The target is UPF0292 protein AF_0905 from Archaeoglobus fulgidus.

Target sequence: MEDYKPFFEAIDELKEKSENGWVVVVEGKKDVRSLRAIGVSGEIVVFTGYASTADTLKDRKVIILTDSDAKGMEIEKGLVEALKTYGKIPDVEIKRKIFSNVRKEISKVEEISAFYEKISGIEL

Starting antibody Fv, with VH and VL each numbered sequentially: VH: EVQLVQSGAEVKKPGSSVKVSCKASGGTFSDYAISWVRQAPGQGLEWMGRIIPIFGDANYAQKFQGRVTITADESTSTAYMELSSLRSEDTAVYYCARESYYDSRGYYFDYWGQGTLVTVSS VL: NFMLTQPHSVSESPGKTVTISCTRSSGSIADNYVKWYQQRPGSAPTTVIYEDNQRPSGVPDRFSGSIDSSSNSASLTISGLKTEDEADYYCQSYDSSTYHWVFGGGTKLTVL

Predicted structure:
Amino acid sequence: MEDYKPFFEAIDELKEKSENGWVVVVEGKKDVRSLRAIGVSGEIVVFTGYASTADTLKDRKVIILTDSDAKGMEIEKGLVEALKTYGKIPDVEIKRKIFSNVRKEISKVEEISAFYEKISGIEL
Amino acid sequence: EVQLVQSGAEVKKPGSSVKVSCKASGGTFSDYAISWVRQAPGQGLEWMGRIIPIFGDANYAQKFQGRVTITADESTSTAYMELSSLRSEDTAVYYCARESYYDSRGYYFDYWGQGTLVTVSS
Amino acid sequence: NFMLTQPHSVSESPGKTVTISCTRSSGSIADNYVKWYQQRPGSAPTTVIYEDNQRPSGVPDRFSGSIDSSSNSASLTISGLKTEDEADYYCQSYDSSTYHWVFGGGTKLTVL
Repeated sequence: MEDYKPFFEAIDELKEKSENGWVVVVEGKKDVRSLRAIGVSGEIVVFTGYASTADTLKDRKVIILTDSDAKGMEIEKGLVEALKTYGKIPDVEIKRKIFSNVRKEISKVEEISAFYEKISGIEL
Repeated sequence: EVQLVQSGAEVKKPGSSVKVSCKASGGTFSDYAISWVRQAPGQGLEWMGRIIPIFGDANYAQKFQGRVTITADESTSTAYMELSSLRSEDTAVYYCARESYYDSRGYYFDYWGQGTLVTVSS
Repeated sequence: NFMLTQPHSVSESPGKTVTISCTRSSGSIADNYVKWYQQRPGSAPTTVIYEDNQRPSGVPDRFSGSIDSSSNSASLTISGLKTEDEADYYCQSYDSSTYHWVFGGGTKLTVL
């Protein structure tokens, strides 16, 4: 049986930071819906381009939560570089914690809510 | 409107280099990747490489690794492709294209430059 | 790395339907979205299909795209063929292991 405690702990950390003013950046609207379903209540911003997204976030605490695949890592790398120009260091560790324990089941942020419901038994 | 305007046609000798420019207007240059694609006469499209201007990192197709350099200048909204050690088979139309981020899920080339003919002849 | 293989040419009469295949040599065709480009002689390519089956604004609905996982291929289907559809067509996909774009070899469509 897979041990999903680290996954749930990472989700709880995400929710806590979101409640405390951290802005979560995702790739699309389906990701927003997925995160809302599991109780992420703070601001979520959809990526629209490296420079434009970073400018929107230049005065904020940021969590980058893009997909755990090559495309999502490319976006993350570029956003990290863009935010550096404003002296900001975004959180990229929560994404690692979420996906490292479940990478054989899911790789996309939009999959989180259905997976959470499946392994927790909690109807969302 | 978004436009990609490329530098003019060039005639080059074997062994020399060519540098083609691609100036973007009508959008945020640092939001998108720029790809370079060439097409030899009567042949298909061949992807050469790309750059994401915000971090200056370029990726090259294996065939061109070591001969192509792709750069970007954010201050002028211009990407460049330099191909060295030119051979007659490098005669082609060279295109730049912007990689669109469509609904955060899709990448495709939504705007293309007009093409730059590079002729390599002895 | 993978290759995308297309037929060299296809032809069909006006008003008919044509399908152009794009077969991926290794890995799954479903791993990354497939794009289709149209190129008329002397012009830069233009996109007719992205995300496997989506049309950019201005592309007629007689252009459609599909994926067949069992044959590991994508298809571009053009119904109600018009003489203006005569062009070269290229499929394209992304190799996420190398961050490279891969083009198919191209298909010349002749409308007779």

Every structure and binding outcome here comes from prediction rather than measurement.

The first mutant is VH p.Asp31Thr + VH p.Tyr101Leu + VL p.Tyr94Asn, in CDR-H1, CDR-H3 and CDR-L3. The starting Fv has no reliable placement on the target, so the old residues have no assignable partners. If these changes go ahead, the incumbent is predicted to be matched as a poor binder. Removing a charge and two aromatic rings leaves the placement unresolved, and the starting design stays.

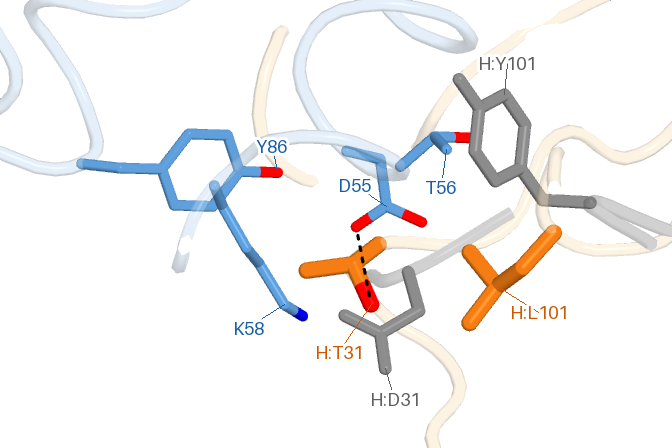
VH p.Asp31Thr + p.Tyr101Leu, with the old binder laid onto the new pose, showing old side chains in gray, new ones in orange and target Asp55, Thr56, Lys58 and Tyr86 in blue. Each close-up shows one of several predicted models, with close polar atoms joined by dashes; a bond that most other predictions lack is treated as absent in the text.

VH p.Ser100Gly + p.Asp103His + p.Arg105Ser alters three CDR-H3 residues whose partners are likewise unknown. With these changes introduced, predicted affinity holds at the same low level. A more flexible loop with fewer charged groups still finds no definite site, and the mutant is set aside.

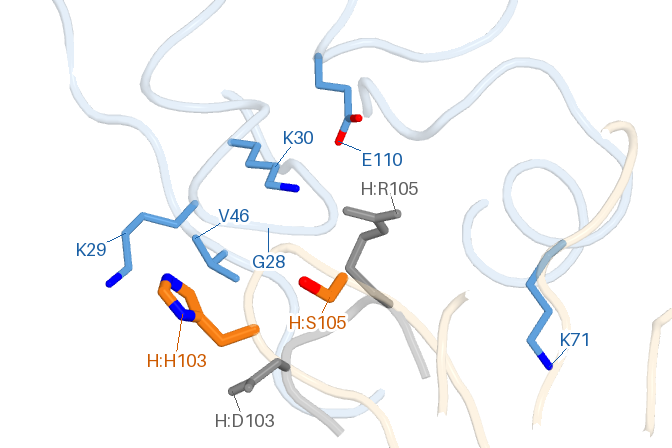
VH p.Asp103His + p.Arg105Ser, with target Gly28, Lys29, Lys30, Val46, Lys71 and Glu110.

VH p.Thr28Trp + p.Asp57Met + p.Tyr101Met changes one residue in each VH loop, again with no known contacts to lose. In the prediction, this seems not to matter for binding. The hydrophobic replacements do not settle the Fv on the target, and none is kept.

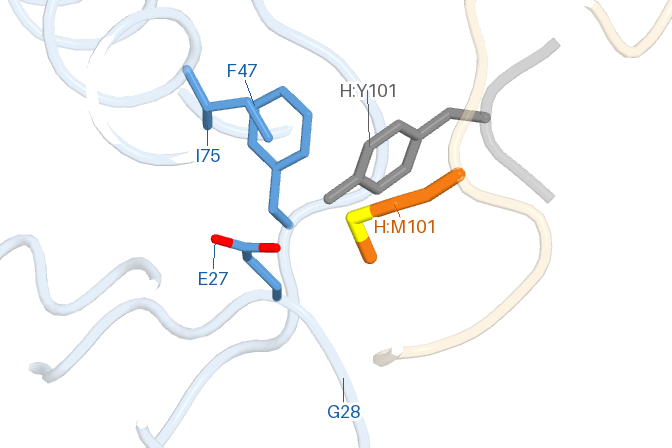
VH p.Tyr101Met, with target Glu27, Gly28, Phe47 and Ile75.

VH p.Asp103Arg + p.Ser104Pro + p.Arg105Ser rewrites three consecutive residues of the unplaced CDR-H3. If it goes ahead, the mutant is expected to bind as poorly as the incumbent. Shifting the positive charge and restricting the backbone with proline yields no dependable pose, so the starting design remains.

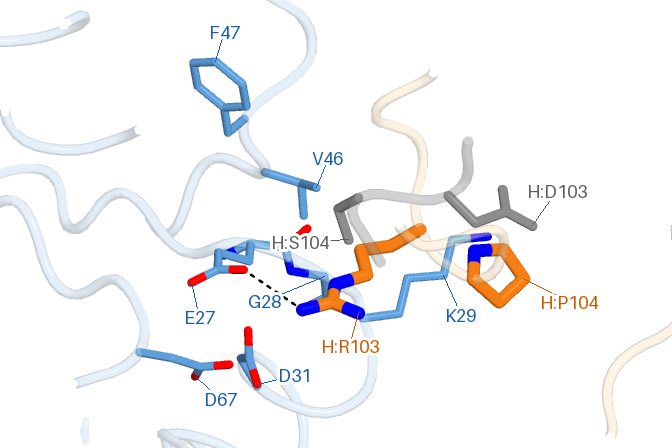
VH p.Asp103Arg + p.Ser104Pro, with target Glu27, Lys29, Asp31 and Asp67 among the residues drawn.

VH p.Asp103Arg + p.Ser104Gly + p.Arg105Thr replaces the same three residues. With these changes introduced, predicted affinity rises, and the mutant becomes the incumbent. Its pose is still uncertain, so contacts cannot explain the gain. The preceding mutant also has VH Arg103, which means the difference between the two lies at VH position 104, 105 or both.

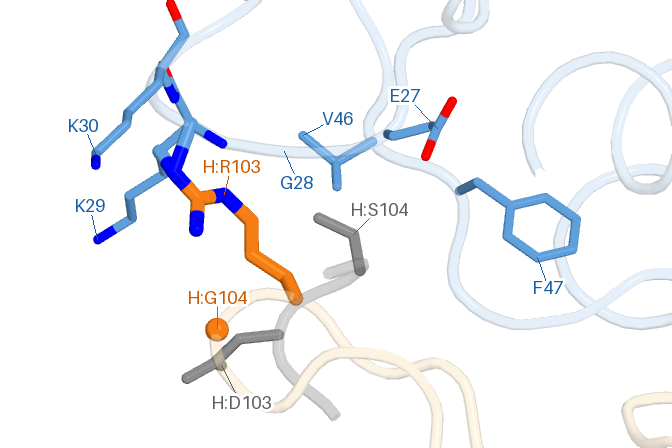
VH p.Asp103Arg + p.Ser104Gly, with target Glu27, Gly28, Lys29, Lys30, Val46 and Phe47.

VH p.Thr105Ser removes a methyl group from a residue with no established partner. This seems not to matter for predicted binding, and threonine stays. The serine makes no lasting contact with the target. This mutant differs from the poorer proline mutant only in having glycine at VH position 104, which suggests that proline restricts the loop unfavorably there.

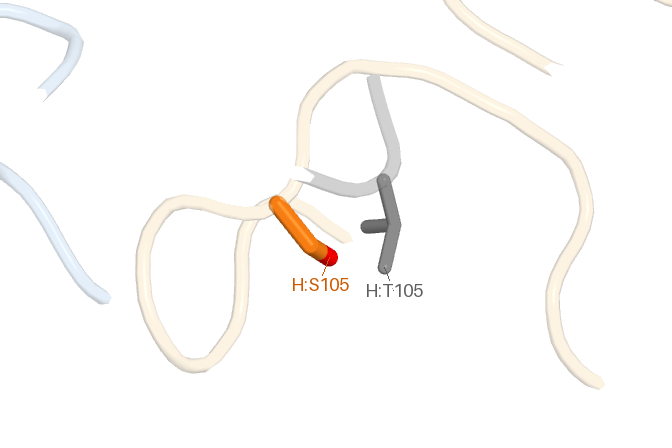
VH p.Thr105Ser, with no target residue near enough to draw.

VH p.Tyr102Val + p.Gly104Glu changes two CDR-H3 residues whose contacts are undefined. If the pair goes ahead, the incumbent is predicted to be the better binder, so it is retained. The mutant has no trustworthy pose either. The cost could come from exchanging an aromatic ring for a short branched side chain or from adding an acid, and this comparison cannot separate them.

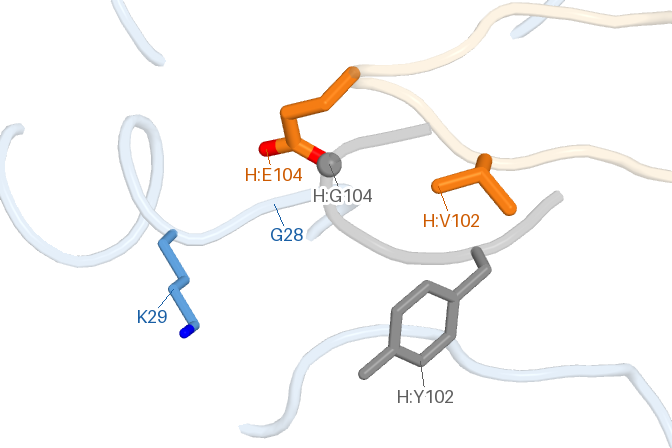
VH p.Tyr102Val + p.Gly104Glu, with target Gly28 and Lys29.

VH p.Arg103Trp + p.Tyr107Asp replaces two more CDR-H3 residues without known partners. With these changes introduced, predicted affinity falls, and both are discarded. The placement remains unresolved, so contacts offer no explanation, and either change could be responsible.

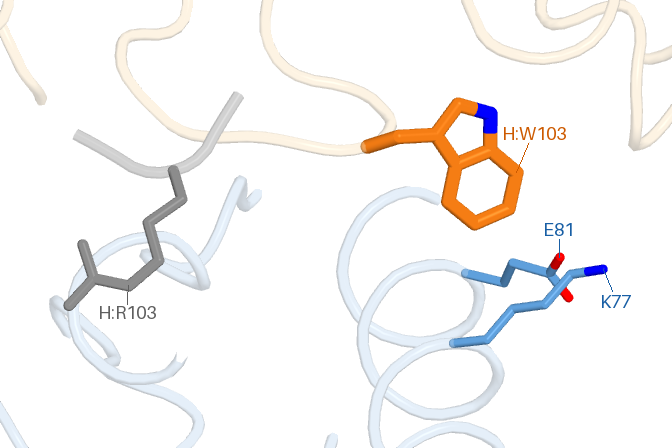
VH p.Arg103Trp, with the old binder laid onto the new pose, and target Lys77 and Glu81.

VH p.Gly104Glu now replaces the unplaced CDR-H3 glycine on its own. This seems to help predicted binding, and the mutant takes over as incumbent. The Fv has a definite pose, in which VH Glu104 lies against target Lys29 and hydrogen-bonds to its backbone. Glutamate plausibly gives the loop a foothold that glycine, lacking a side chain, cannot offer. The earlier loss with VH p.Tyr102Val + p.Gly104Glu therefore points to the valine.

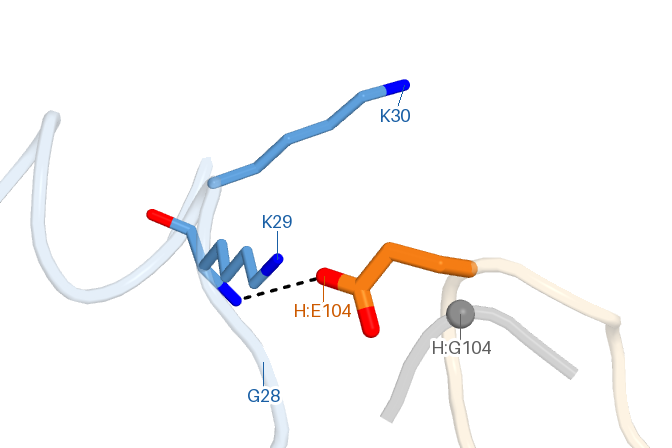
VH p.Gly104Glu, with target Gly28, Lys29 and Lys30.

VH p.Phe55Tyr adds a hydroxyl to a CDR-H2 ring that rests against Lys77, Gly78 and Glu81 on a target helix. If it goes ahead, the incumbent is predicted to be outperformed by a wide margin, and the change is kept. The tyrosine retains the contact with target Lys77. Elsewhere, target Lys71 gains VL Tyr99 as a partner and is no longer close to the like charge of VH Arg50, while VH Arg103 gives up its packing against target Glu27 and its salt bridge to target Asp67. A more polar ring may suit this charged surface, but its own contacts do not explain so large a gain, which may reflect a resettling of the interface.

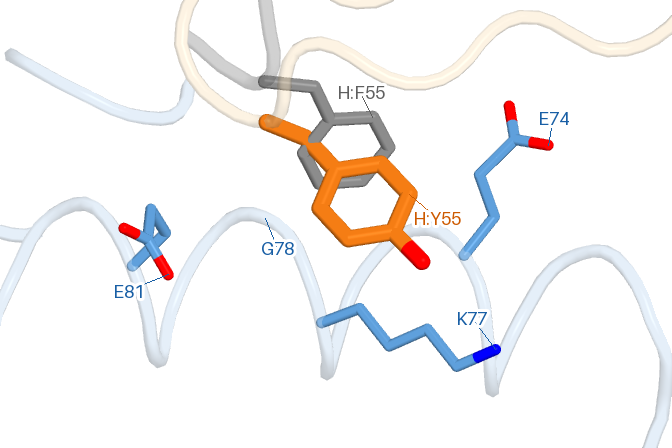
VH p.Phe55Tyr, with target Glu74, Lys77, Gly78 and Glu81.

VH p.Asp31Phe replaces a CDR-H1 aspartate that touches target Gly49 and Ser52 and hydrogen-bonds to the backbone of Tyr50, Ala51 and Ser52, as well as to the Ser52 side chain. With this change introduced, predicted affinity falls steeply, so aspartate stays. The Fv no longer has a reliable pose. The carboxylate probably caps the exposed backbone amides at the start of a target helix, something a bulky nonpolar ring cannot do.

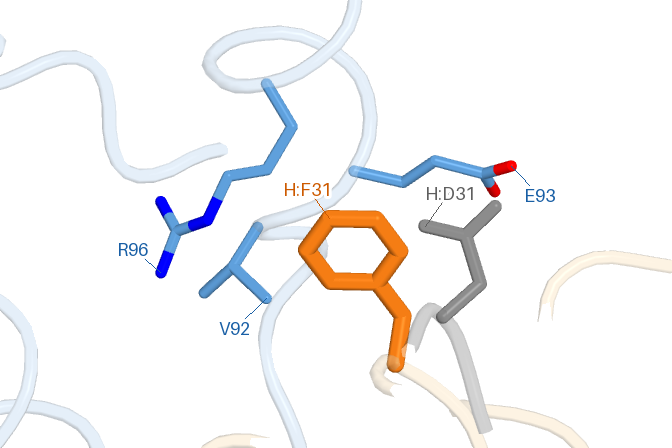
VH p.Asp31Phe, with the old binder laid onto the new pose, and target Val92, Glu93 and Arg96.

VH p.Asp57Glu + p.Arg103Ser + p.Thr105Arg spans CDR-H2 and CDR-H3. The aspartate and threonine have no consistent partners, and the arginine only grazes target Glu27, Gly28, Lys29 and Val46. The combination seems to hurt predicted binding and is dropped. VH Glu57 remains unpaired, and VH Ser103 grazes the same residues. VH Arg105 forms salt bridges with target Glu27, Asp31, Asp67 and Glu110 but also approaches target Lys71, and VH Asp31 loses its packing against target Ser52. Repulsion or the cost of burying charges may offset the new bridges, although no single change can be blamed.

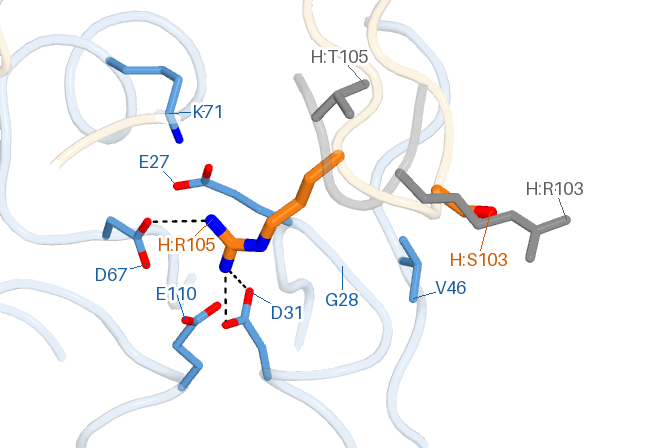
VH p.Arg103Ser + p.Thr105Arg, with target Glu27, Asp31, Asp67, Lys71 and Glu110 among the residues drawn.

VH p.Ala33His + p.Thr105Arg + p.Tyr107Trp alters CDR-H1 and CDR-H3. Of the old residues, only the tyrosine engages the target, hydrogen-bonding to Tyr50 and touching Ile75. If these changes go ahead, the incumbent is expected to be outperformed, and all three are carried forward. VH His33 lies against target Tyr50 and hydrogen-bonds to it, while VH Trp107 covers target Phe47, Tyr50, Lys71 and Ile75. This time VH Arg105 has no lasting partner. In CDR-H2, VH Ile54 and Tyr55 reach target Gly78, and VH Asp57 pairs with target Lys77. The larger ring plausibly fills a hydrophobic patch while histidine takes over the hydrogen bond, though the gain belongs to the set as a whole.

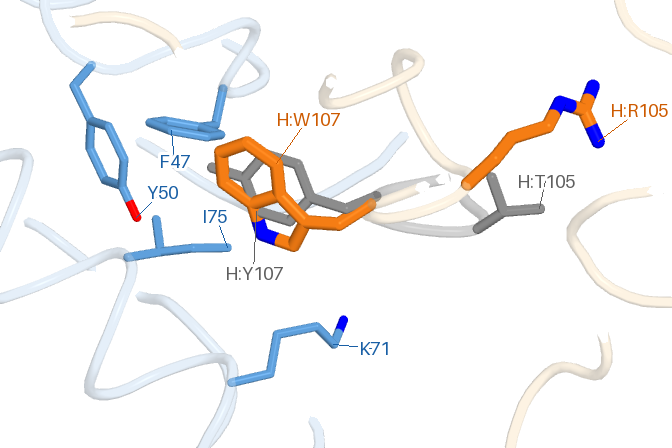
VH p.Thr105Arg + p.Tyr107Trp, with target Phe47, Tyr50, Lys71 and Ile75.

VH p.Asp57Thr puts a neutral residue in place of the CDR-H2 acid that pairs with target Lys77. With this change introduced, predicted affinity falls, and the incumbent stands. Threonine finds no regular partner. The missing salt bridge is the likely cause, and contacts gained elsewhere, including a hydrogen bond from VL Tyr94 to target Lys71, apparently do not compensate.

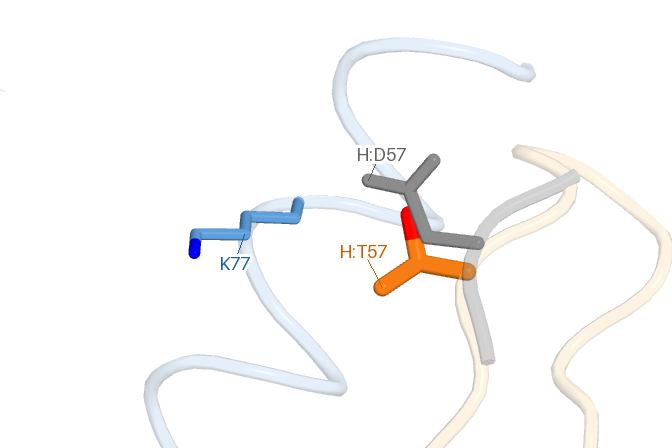
VH p.Asp57Thr, with target Lys77.

VH p.Asp57Glu lengthens that same partner of target Lys77 by one methylene group. This seems not to matter for predicted binding, so aspartate is retained. Glutamate preserves the salt bridge. Taken with the threonine mutant, this suggests that charge matters more here than exact length.

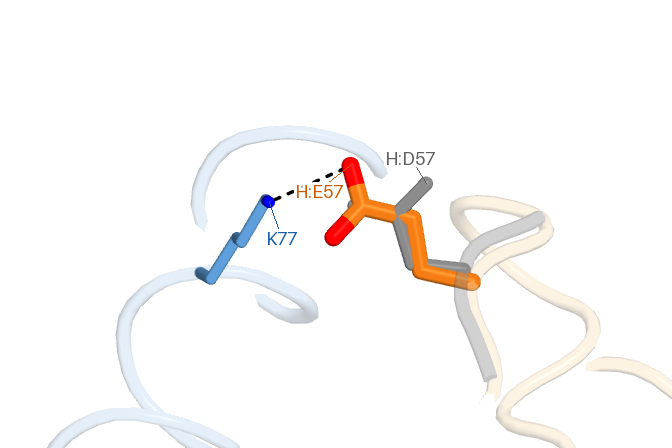
VH p.Asp57Glu, with target Lys77.

VL p.Thr98Leu changes a CDR-L3 residue that just brushes target Ala70 and Glu74. If it goes ahead, the incumbent is probably the better binder in the prediction, and threonine stays. Leucine makes no persistent contact. VH Ile52 and Asn59 lose their hold on target Glu74, VH Tyr101 leaves target Thr48, and VH Arg103 meets the like charge of target Lys29. Any cost may therefore come indirectly, through a shift in the pose.

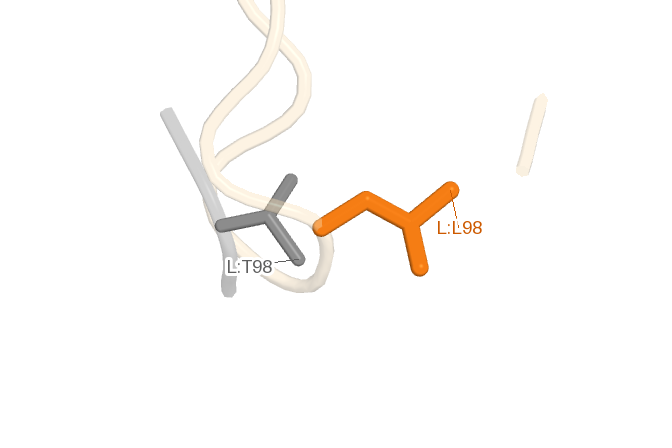
VL p.Thr98Leu, with the old binder laid onto the new pose and no target residue near enough to draw.

VL p.Asn32Asp adds a charge at a CDR-L1 position with no regular target partner. With this change introduced, predicted affinity holds steady, and the incumbent is kept. The aspartate also stays clear of the target. Elsewhere, VL Tyr99 gains a hydrogen bond to target Glu74, while VH Ile52 leaves that residue and VH Glu104 loses its salt bridge to target Lys29. These shifts may roughly cancel.

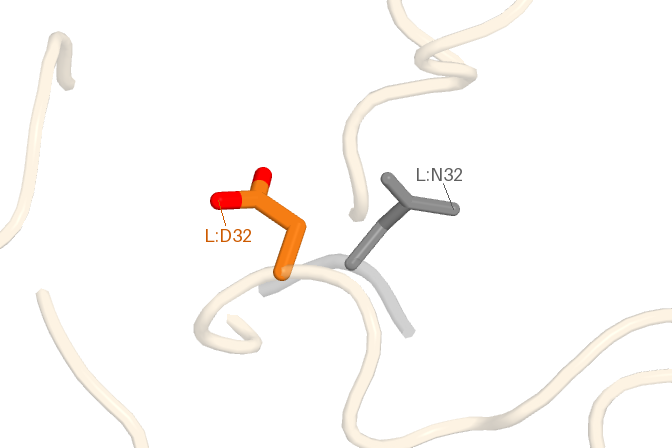
VL p.Asn32Asp, with no target residue near enough to draw.

The best design overall is VH p.Ala33His + p.Phe55Tyr + p.Asp103Arg + p.Ser104Glu + p.Tyr107Trp, with VH position 105 back at its original arginine and VL unchanged. It has a confidently modelled interface and is predicted to bind far better than the starting Fv.

Final sequence: VH: EVQLVQSGAEVKKPGSSVKVSCKASGGTFSDYHISWVRQAPGQGLEWMGRIIPIYGDANYAQKFQGRVTITADESTSTAYMELSSLRSEDTAVYYCARESYYRERGWYFDYWGQGTLVTVSS VL: NFMLTQPHSVSESPGKTVTISCTRSSGSIADNYVKWYQQRPGSAPTTVIYEDNQRPSGVPDRFSGSIDSSSNSASLTISGLKTEDEADYYCQSYDSSTYHWVFGGGTKLTVL

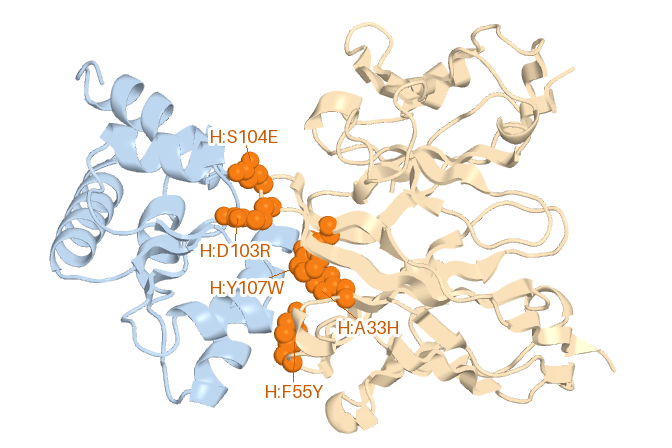
The whole final complex, with the target in pale blue, the binder in pale orange and the side chains that differ from the start as orange spheres.

The predictions favor an interface carried mainly by VH, with aromatic packing surrounded by polar anchors. VH Trp107 and Tyr101 cover target Phe47 and Ile75, and the tryptophan joins VH His33, Ile52 and Ile54 around target Tyr50. VH position 31 calls for a small hydrogen-bond acceptor, here aspartate, facing the backbone of target Tyr50 to Ser52. Along the target helix bearing Lys77, tyrosine is strongly preferred to phenylalanine at VH position 55, and either acid serves at VH position 57. VH Arg50 and Asn59 hold target Glu74, VH Glu104 pairs with target Lys29, and VL Tyr99 rests against target Lys71.

The predictions disfavor a bulky nonpolar ring at VH position 31, loss of the acid at VH position 57, valine at VH position 102, proline at VH position 104 and probably leucine at VL position 98. They also show that added salt bridges, such as those available to VH Arg105, do not by themselves ensure better modelled binding.